The target was a putative amidase domain-containing protein from Bacillales.

Target sequence: MEGDDVMYNRERAVAYANTYWNSHNPAFRFFRTDDCTNFISQCLYAGGFPMVGGRDRTKGWWYRQGRPDNWSYSWAVANSFYWFLRSRAQQVSRVEDLQLGDVICYDFEGDGRWNHSTIVTYKDENGQAYVNAHTNNSQYRYWPYQDSAAWTPRIKYAFFHIR

Starting minibinder sequence: MAEATIEAIAAFLRRAGYSDLTDEQLRRMARRIYENPEEAARSYAGRGHPPDREHARELLRRSEISPEQRRILERVFGR

Here is the predicted structure of the unmutated complex.
């Protein structure tokens, strides 16, 4: 049945997000001013979301430890990550359709340039979603980000169901 | 009447740690609080992002505000 073919472990992804929301895993590079996508990529990877590619930084979604480490743009750059998810994950139209371990991408200016990413880590008894993130490091933050200095009335959200 | 309450809420938000927001952003947030305090309170349930919930509660205890303003802000920051 469908359960036998589940590749993405939502519980592991969420556990990672709750472990590292206010710190960083030294196995990965830390981006002091723009770590949001790097953090979300680590959460997905912890849940078993498979890397794709590994050579061309403009293709796939991958991270390779080394001297120095190397990674695809989609691993660490919010806009590239959005387009990767557009090709790899199921985009849903309503936040209510998201589950724990799913991803929200943010275009704060509404201009087609995506600039933030979060992972759903909690849903309350009314089904409202809360997320973890880096940048302003956050745990269980209410998903619309209406209290962010970056928020504008033109904001666009993209909801991605990860499998 | 509603606008005066909204401006008072916006002034409170600036003191509570939203000092980097514009007046327009603060007014938008204050209007959201005025119109639906329970929905707005969700923004302050989490950790790591401003305002510090304990700081906001302390500020609310010390503030000289109307009973209506206090009632609204306590729904958001008090619980």
């Amino acid at each position: 049945m469908e359960g036998d073919d589940v590749m993405y472990n939502r519980e592991r992804a969420v556990a990672y997000a709750n472990t590292y929301w206010n710190s960083h895993n030294p196995a990965f590079r830390f981006f002091r001013t723009d770590d949001c996508t790097n953090f979300i990529s680590q959460c997905l990877y912890a849940g078993g979301f498979p890397m794709v590619g590994g050579r061309d930084r403009t293709k796939g979604w991958w991270y390779r430890q080394g001297r120095p480490d190397n990674w695809s743009y989609s691993w660490a750059v919010a806009n590239s990550f959005y387009w990767f998810l557009r090709s790899r994950a199921q985009q849903v139209s309503r936040v209510e359709d998201l589950q724990l371990g799913d991803v929200i991408c943010y275009d704060f200016e509404g201009d087609g340039r995506w600039n933030h990413s979060t992972i759903v880590t909690y849903k309350d008894e009314n089904g409202q979603a809360y997320v973890n993130a880096h940048t302003n490091n956050s745990q269980y933050r209410y998903w619309p980000y209406q209290d962010s200095a970056a928020w504008t009335p033109r904001i666009k959200y993209a909801f991605f169901h990860i499998r | 009447m509603a606008e005066a309450t909204i401006e008072a809420i916006a002034a409170f938000l600036r003191r509570a740690g939203y000092s980097d927001l514009t007046d327009e952003q603060l007014r938008r947030m204050a209007r959201r609080i005025y119109e639906n305090p329970e929905e707005a309170a969700r923004s302050y349930a989490g950790r790591g992002h401003p305002p510090d919930r304990e700081h906001a509660r302390e500020l609310l205890r010390r503030s000289e505000i109307s009973p209506e303003q206090r009632r609204i802000l306590e729904r958001v920051f008090g619980r």

Every structure and binding outcome described here was computed, and none was measured.

Round 1 checked the binder changes E39L+S43T in silico, and they looked like a large downgrade in predicted binding from the starting design. Both positions lay in helix 3, where E39 had grazed target Y142 and Q146, and S43 had rested against target D147. The variant could not be placed on the target with confidence. Leucine removed a charge beside polar groups and threonine added a branch close to D147, so either could have been responsible. The starting design remained the running best.

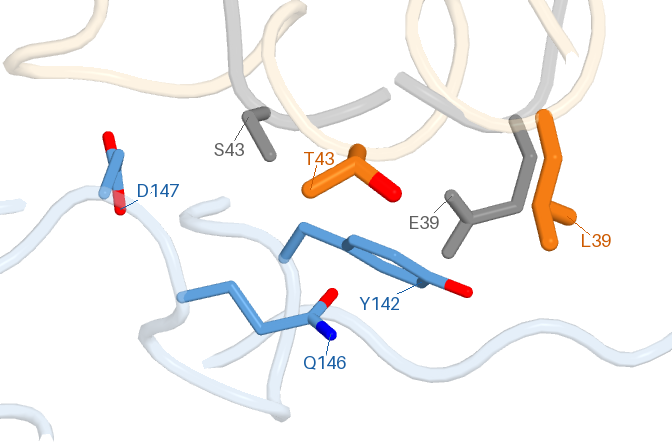
E39L+S43T overlaid on the earlier pose near target Y142, Q146 and D147, with old side chains in gray, new ones in orange and target residues in blue. These views use one predicted model apiece and draw its polar contacts as dashes; the text counts only contacts that most of the models share.

Round 2 examined R42S+R47E, and the predicted result was a large loss of binding relative to the running best. Binder R42, in helix 3, had lain against target Q128, Y130 and Y142. Binder R47, in a loop, had touched target W21 and formed hydrogen bonds with Q139, including a backbone-to-backbone link. No reliable binding arrangement emerged afterwards. Arginine's long chain and flat, charged tip suit aromatic neighbours, which may explain why a short serine and an acidic glutamate served poorly together.

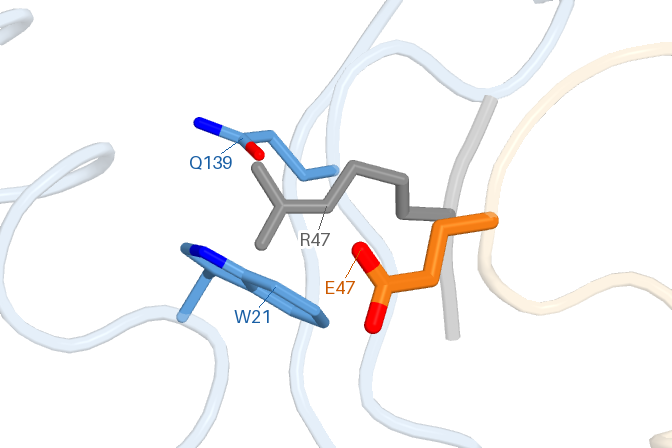
R47E overlaid on the earlier pose, beside target W21 and Q139.

For Y44F, in round 3, binding was expected to be far stronger than the running best's. This helix 3 position had no steady contact with the target before or after, so its contacts did not explain the gain. The change removed only a hydroxyl, and the less polar ring may have settled better within the binder. Y44F was carried forward.

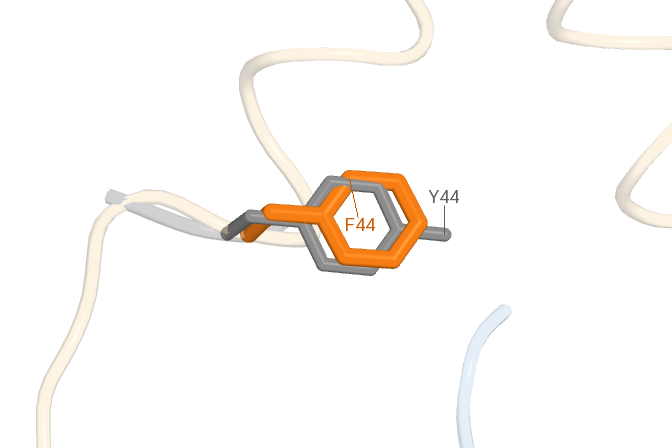
Y44F, with no target residue close enough to be drawn.

In round 4, R32W+E64N appeared detrimental to predicted binding. Binder R32, in helix 2, had both touched and hydrogen-bonded to target Q146. Tryptophan spread across Q146 and D147 but lacked that bond, while binder loop position 64 made no lasting contact in either form. New hydrogen bonds ran from binder Y18 to the target backbone at D147, and from binder R28 to the backbone at Q146 and S148. These additions evidently did not compensate, and the pair was dropped.

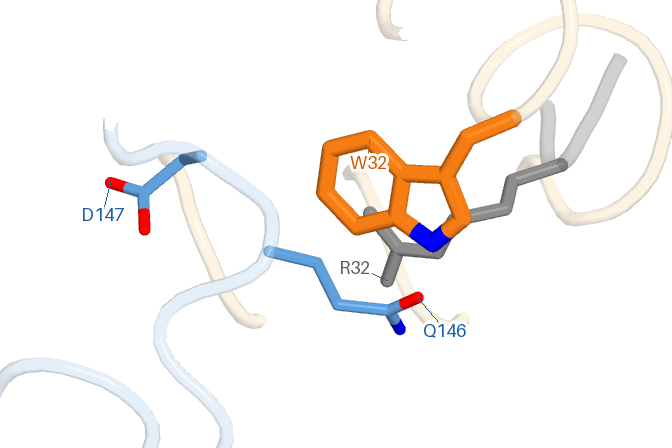
R32W beside target Q146 and D147.

Checked in silico in round 5, R32W+S63V looked like a downgrade in predicted binding. Binder W32 again covered target Q146 and D147 without the hydrogen bond, and loop position 63 stayed out of the interface. Binder Y18 again bonded to the D147 backbone, while binder E39 gained contact with target Y142 and a hydrogen bond to Q146. The missing bond at position 32 was a shared suspect, although the accompanying loop changes could have carried costs of their own.

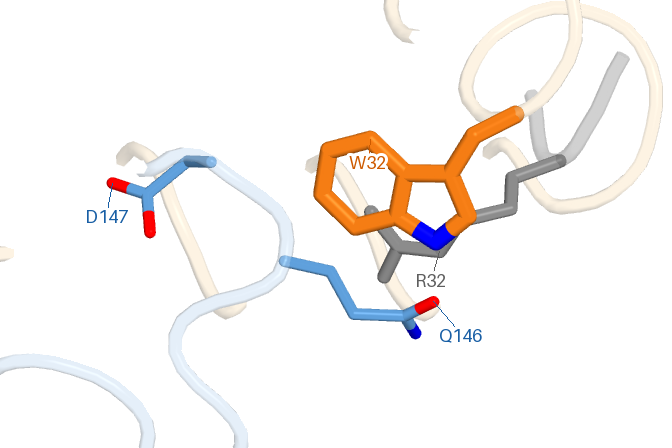
R32W with target Q146 and D147.

Round 6 examined R47N+G48R, and computed binding fell far below the running best's. In this binder loop, R47 had leaned on target W21 and Q139 and hydrogen-bonded to the latter, while G48 had just brushed W21 and N137. The variant had no convincing position on the target. Asparagine may have been too short to replace arginine, or the large side chain at position 48 may have disturbed the loop.

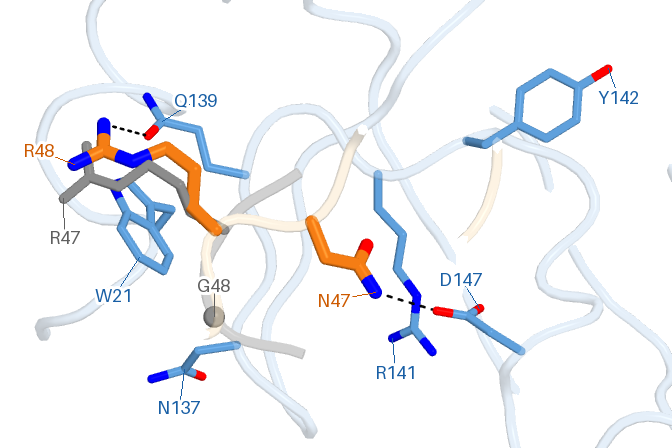
R47N+G48R among target residues including W21, N137 and Q139.

For A8I+R32W, in round 7, binding was expected to be weaker than the running best's. Binder position 8, in helix 1, had no stable target contact either way. W32 once more traded the hydrogen bond to target Q146 for wider contact across Q146 and D147. Binder Y18 gained its bond to the D147 backbone, and binder E39 and F44 met target Y142 and D147 respectively, but binder Q25 lost its bond to the backbone of target A149. Added surface contact seemed a poor exchange for the lost hydrogen bonds.

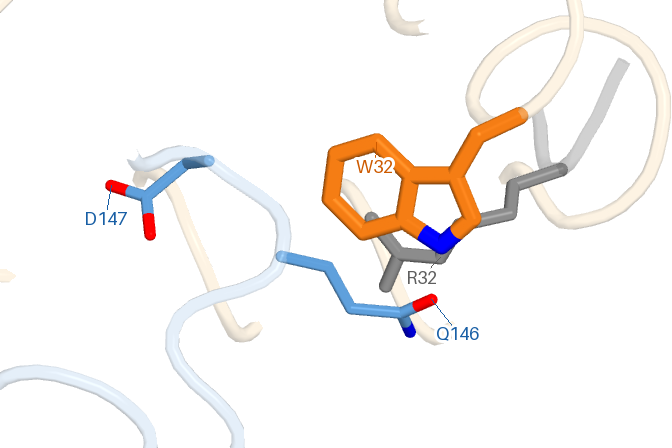
R32W next to target Q146 and D147.

In round 8, Q25S+H49L appeared severely detrimental to modelled binding. Binder Q25, in helix 2, had hydrogen-bonded to the backbone of target A149. Binder H49, in a loop, had touched target R141 and bonded to D147. Serine probably lacked glutamine's reach, and a leucine side chain cannot form hydrogen bonds. With no trustworthy arrangement of the complex and both changes made together, their effects could not be separated.

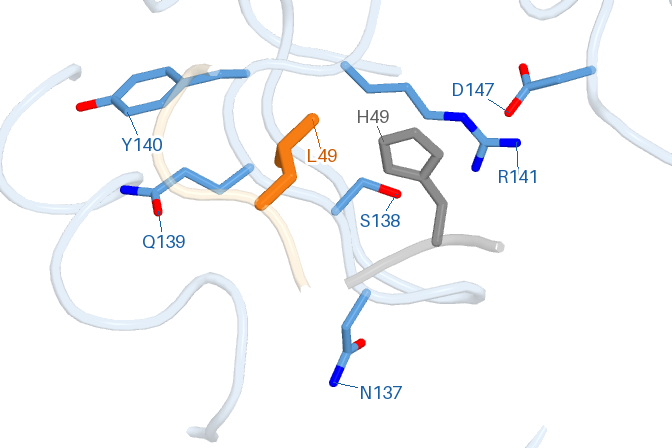
H49L overlaid on the earlier pose, near target residues including S138, R141 and D147.

Round 9 checked Q25M+R32S in silico, and it looked like a steep downgrade in predicted binding. These helix 2 residues had supplied hydrogen bonds to the target's A149 backbone and to Q146, and the variant could not be positioned reliably. Methionine kept roughly glutamine's length without its amide, while serine stayed polar but was much shorter than arginine. This suggested that the helix needed both reach and hydrogen-bonding groups to hold the target loop.

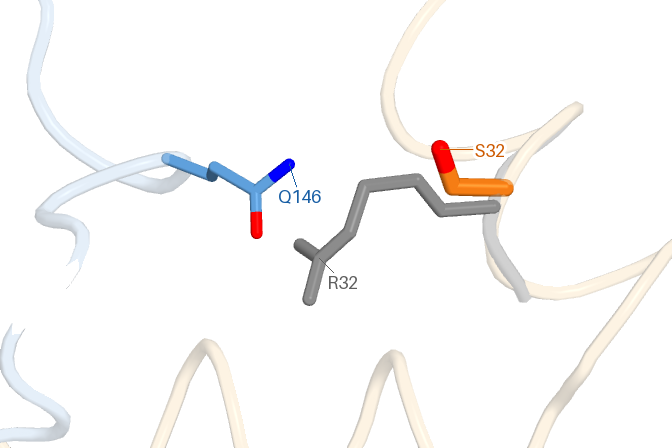
R32S overlaid on the earlier pose, beside target Q146.

Round 10 examined R42T+R47H, and the prediction was a large loss relative to the running best. Binder R42 had rested on target Y130 and Y142, and R47 had engaged W21 and Q139. Where the variant would sit was left uncertain. As in round 2, both arginines had given way to shorter residues, suggesting that length or positive charge mattered at one or both sites.

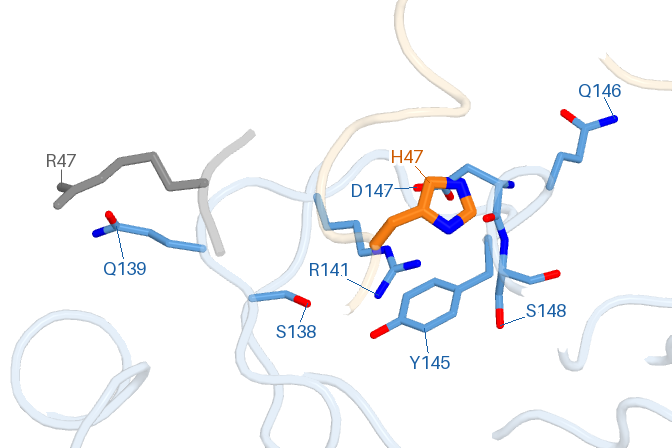
R47H overlaid on the earlier pose, near target residues including S138, Q139 and R141.

For Q25W+R32H, in round 11, binding was expected to be far weaker than the running best's. The changes replaced the binder side chains that had bonded to target A149 and Q146, and no dependable complex was predicted. Both new rings could donate hydrogen bonds in principle, but they may have been too rigid to place their donors where flexible glutamine and arginine had.

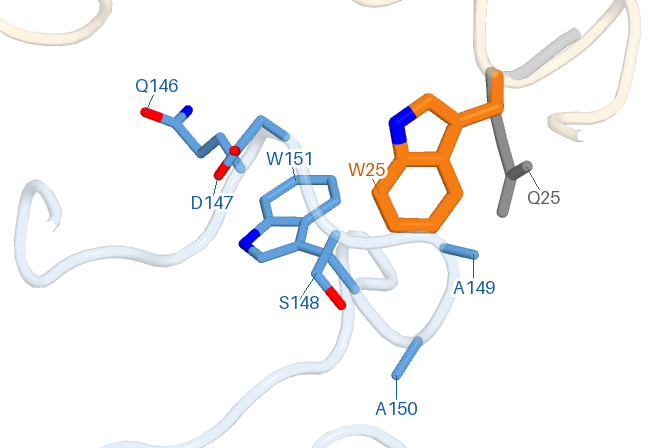
Q25W overlaid on the earlier pose, along target Q146 through W151.

In round 12, L21M+G48F appeared strongly detrimental to predicted binding. Binder L21, in a loop, had sat against target A149, and G48 had made glancing contact with W21 and N137. The variant found no clear placement. Methionine was a fairly conservative replacement, so crowding or loop strain from phenylalanine seemed the likelier cause, though neither change was tested alone.

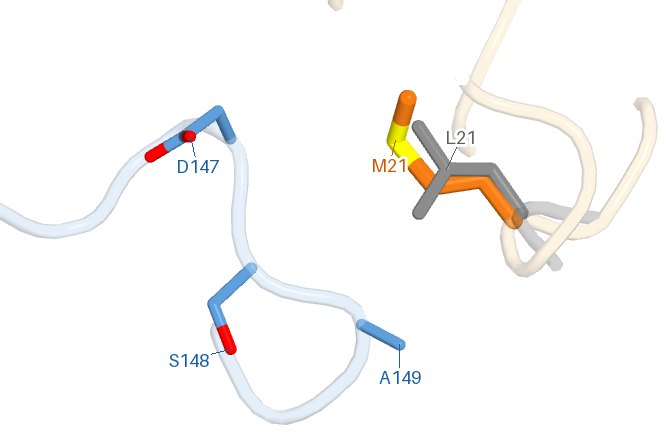
L21M overlaid on the earlier pose, near target D147, S148 and A149.

Checked in silico in round 13, L21A+R32W looked like an upgrade in predicted binding. Binder A21 only skimmed target A149, while binder Q25 now nestled against it. W32 covered target Q146 and D147 and, unlike in rounds 4, 5 and 7, also hydrogen-bonded to Q146. Binder Y18 and R28 gained bonds to the target backbone at D147 and Q146 respectively. Shrinking residue 21 may have let helix 2 settle so that tryptophan could provide both broad contact and a hydrogen bond. Both changes joined Y44F in the running best.

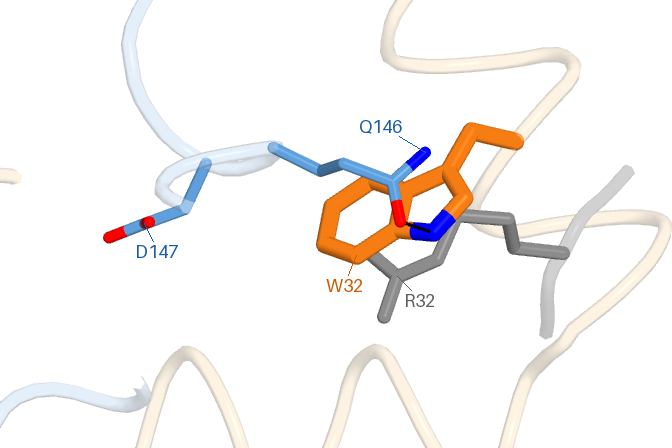
R32W alongside target Q146 and D147.

Round 14 examined D52I+S66T, and the computed result was a gain over the running best. Neither binder position 52, in helix 4, nor loop position 66 held a steady target contact before or after. Binder H49 even lost its contacts with target S138 and R141 and its hydrogen bond to D147. The contacts therefore did not explain the improvement, which may have arisen within the binder's own fold. Both changes were carried forward.

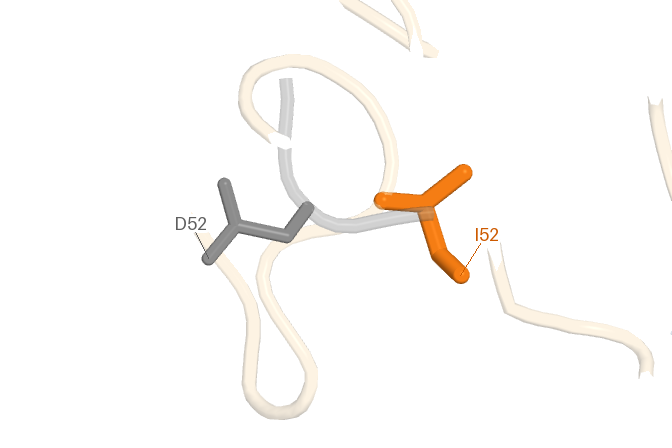
D52I, with no target residue near enough to be drawn.

For R42K+P50K, in round 15, binding was expected to be weaker than the running best's. Binder K42 still lay against target Y142, while loop position 50 gave up its faint contact with target N136. Nearby, binder R47 lost contact with target W21, and H49 lost its backbone-to-backbone bond with N137. New hydrogen bonds from binder E39 to target Y142 and from H49 to D147 did not make up the difference. Proline's rigidity may have held the loop in shape, although a cost from lysine at position 42 could not be excluded.

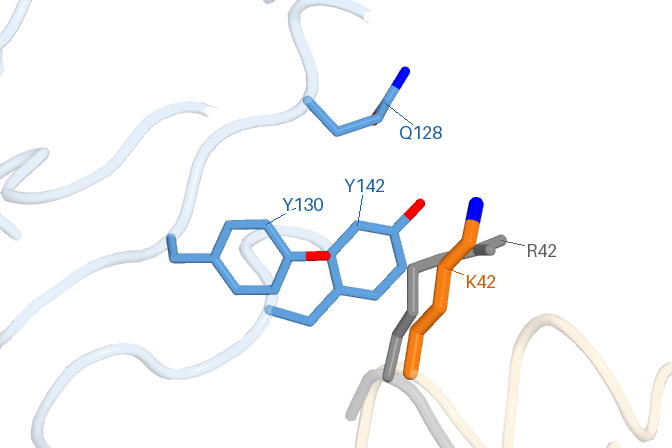
R42K beside target Q128, Y130 and Y142.

In round 16, R28P appeared highly detrimental to modelled binding. Binder R28, in helix 2, had hydrogen-bonded to the target backbone at Q146 and S148 while lying against W151. Proline kept the W151 contact but made neither bond. Binder Q25 also lost its bond and contact with target A149, and binder M29 exchanged contact with A149 for S148. Proline lacks the backbone NH that a helix uses, so it probably distorted helix 2 as well as removing arginine's donors.

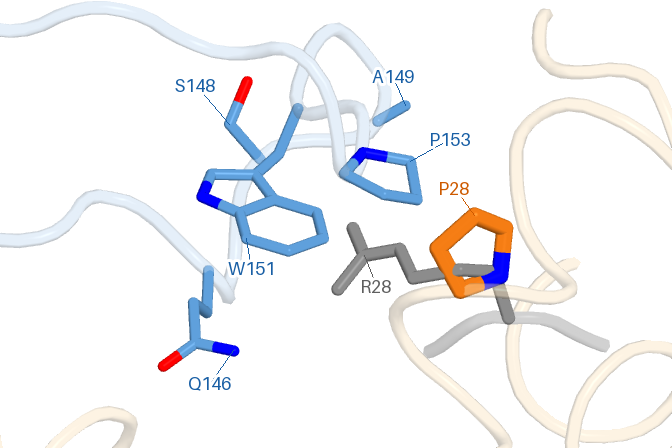
R28P among target residues including Q146, S148, A149 and W151.

Round 17 checked G48N in silico, and predicted binding looked like a wash. Binder G48 had lightly touched target W21, N137 and S138, whereas asparagine formed a hydrogen bond to S138. Glycine was thus not essential here, but the new bond may only have repaid the cost of displacing water or adjusting the loop. The change was not kept.

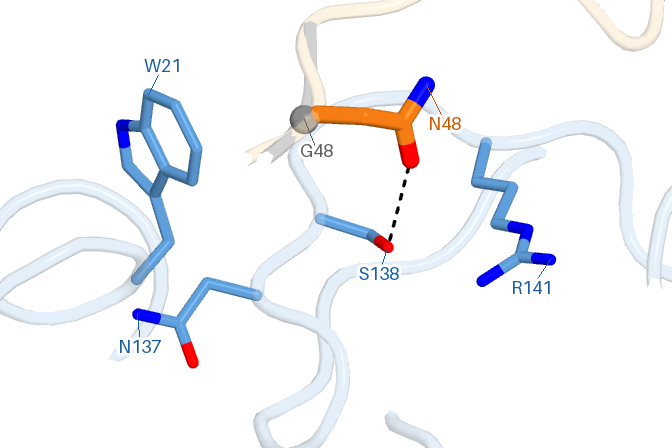
G48N near target W21, N137, S138 and R141.

The overall best was the design from round 14, carrying L21A+R32W+Y44F+D52I+S66T. It had a confidently modelled interface and was predicted to bind far better than the starting design.

Final sequence: MAEATIEAIAAFLRRAGYSDATDEQLRRMARWIYENPEEAARSFAGRGHPPIREHARELLRRSEITPEQRRILERVFGR

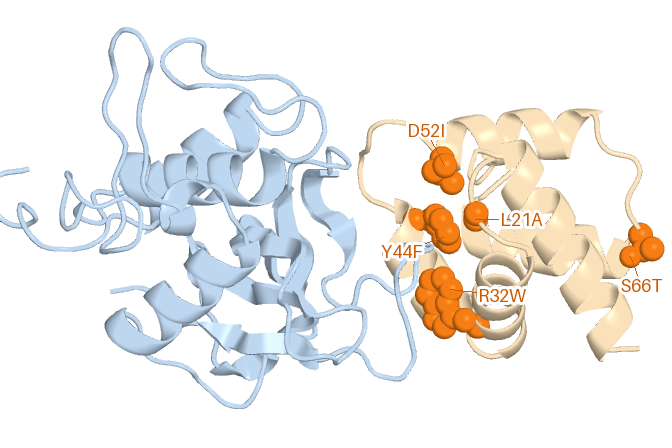
The whole final complex, with the target in pale blue, the binder in pale orange and side chains that differ from the start as orange spheres.

The predictions favored a binder that met the target loop from Q146 to W151 with long hydrogen-bonding side chains. Binder Y18, Q25 and R28 bonded to that loop's backbone, R28 also lay against W151, and M29 supplied nonpolar contact with D147 and A149. Tryptophan at binder position 32 was favored only alongside a small alanine at 21, the one setting in which it kept the hydrogen bond to target Q146.

On helix 3, the favored design set polar E39, long, positive R42 and small S43 against target Y142, with S43 and F44 touching D147. Phenylalanine at 44 was the only improvement isolated as a single change. In the following binder loop, R47 rested on target W21, while the backbones of R47 and H49 paired with those of target Q139 and N137. Binder I52 and T66 were favored as a pair, without steady target contact.

The predictions argued against proline at binder position 28 and, on the less certain evidence of paired changes, against replacing Q25, shortening R42 and R47 together, combining L39 with T43 or K42 with K50, and putting a bulky residue at 48, where glycine and asparagine fared alike.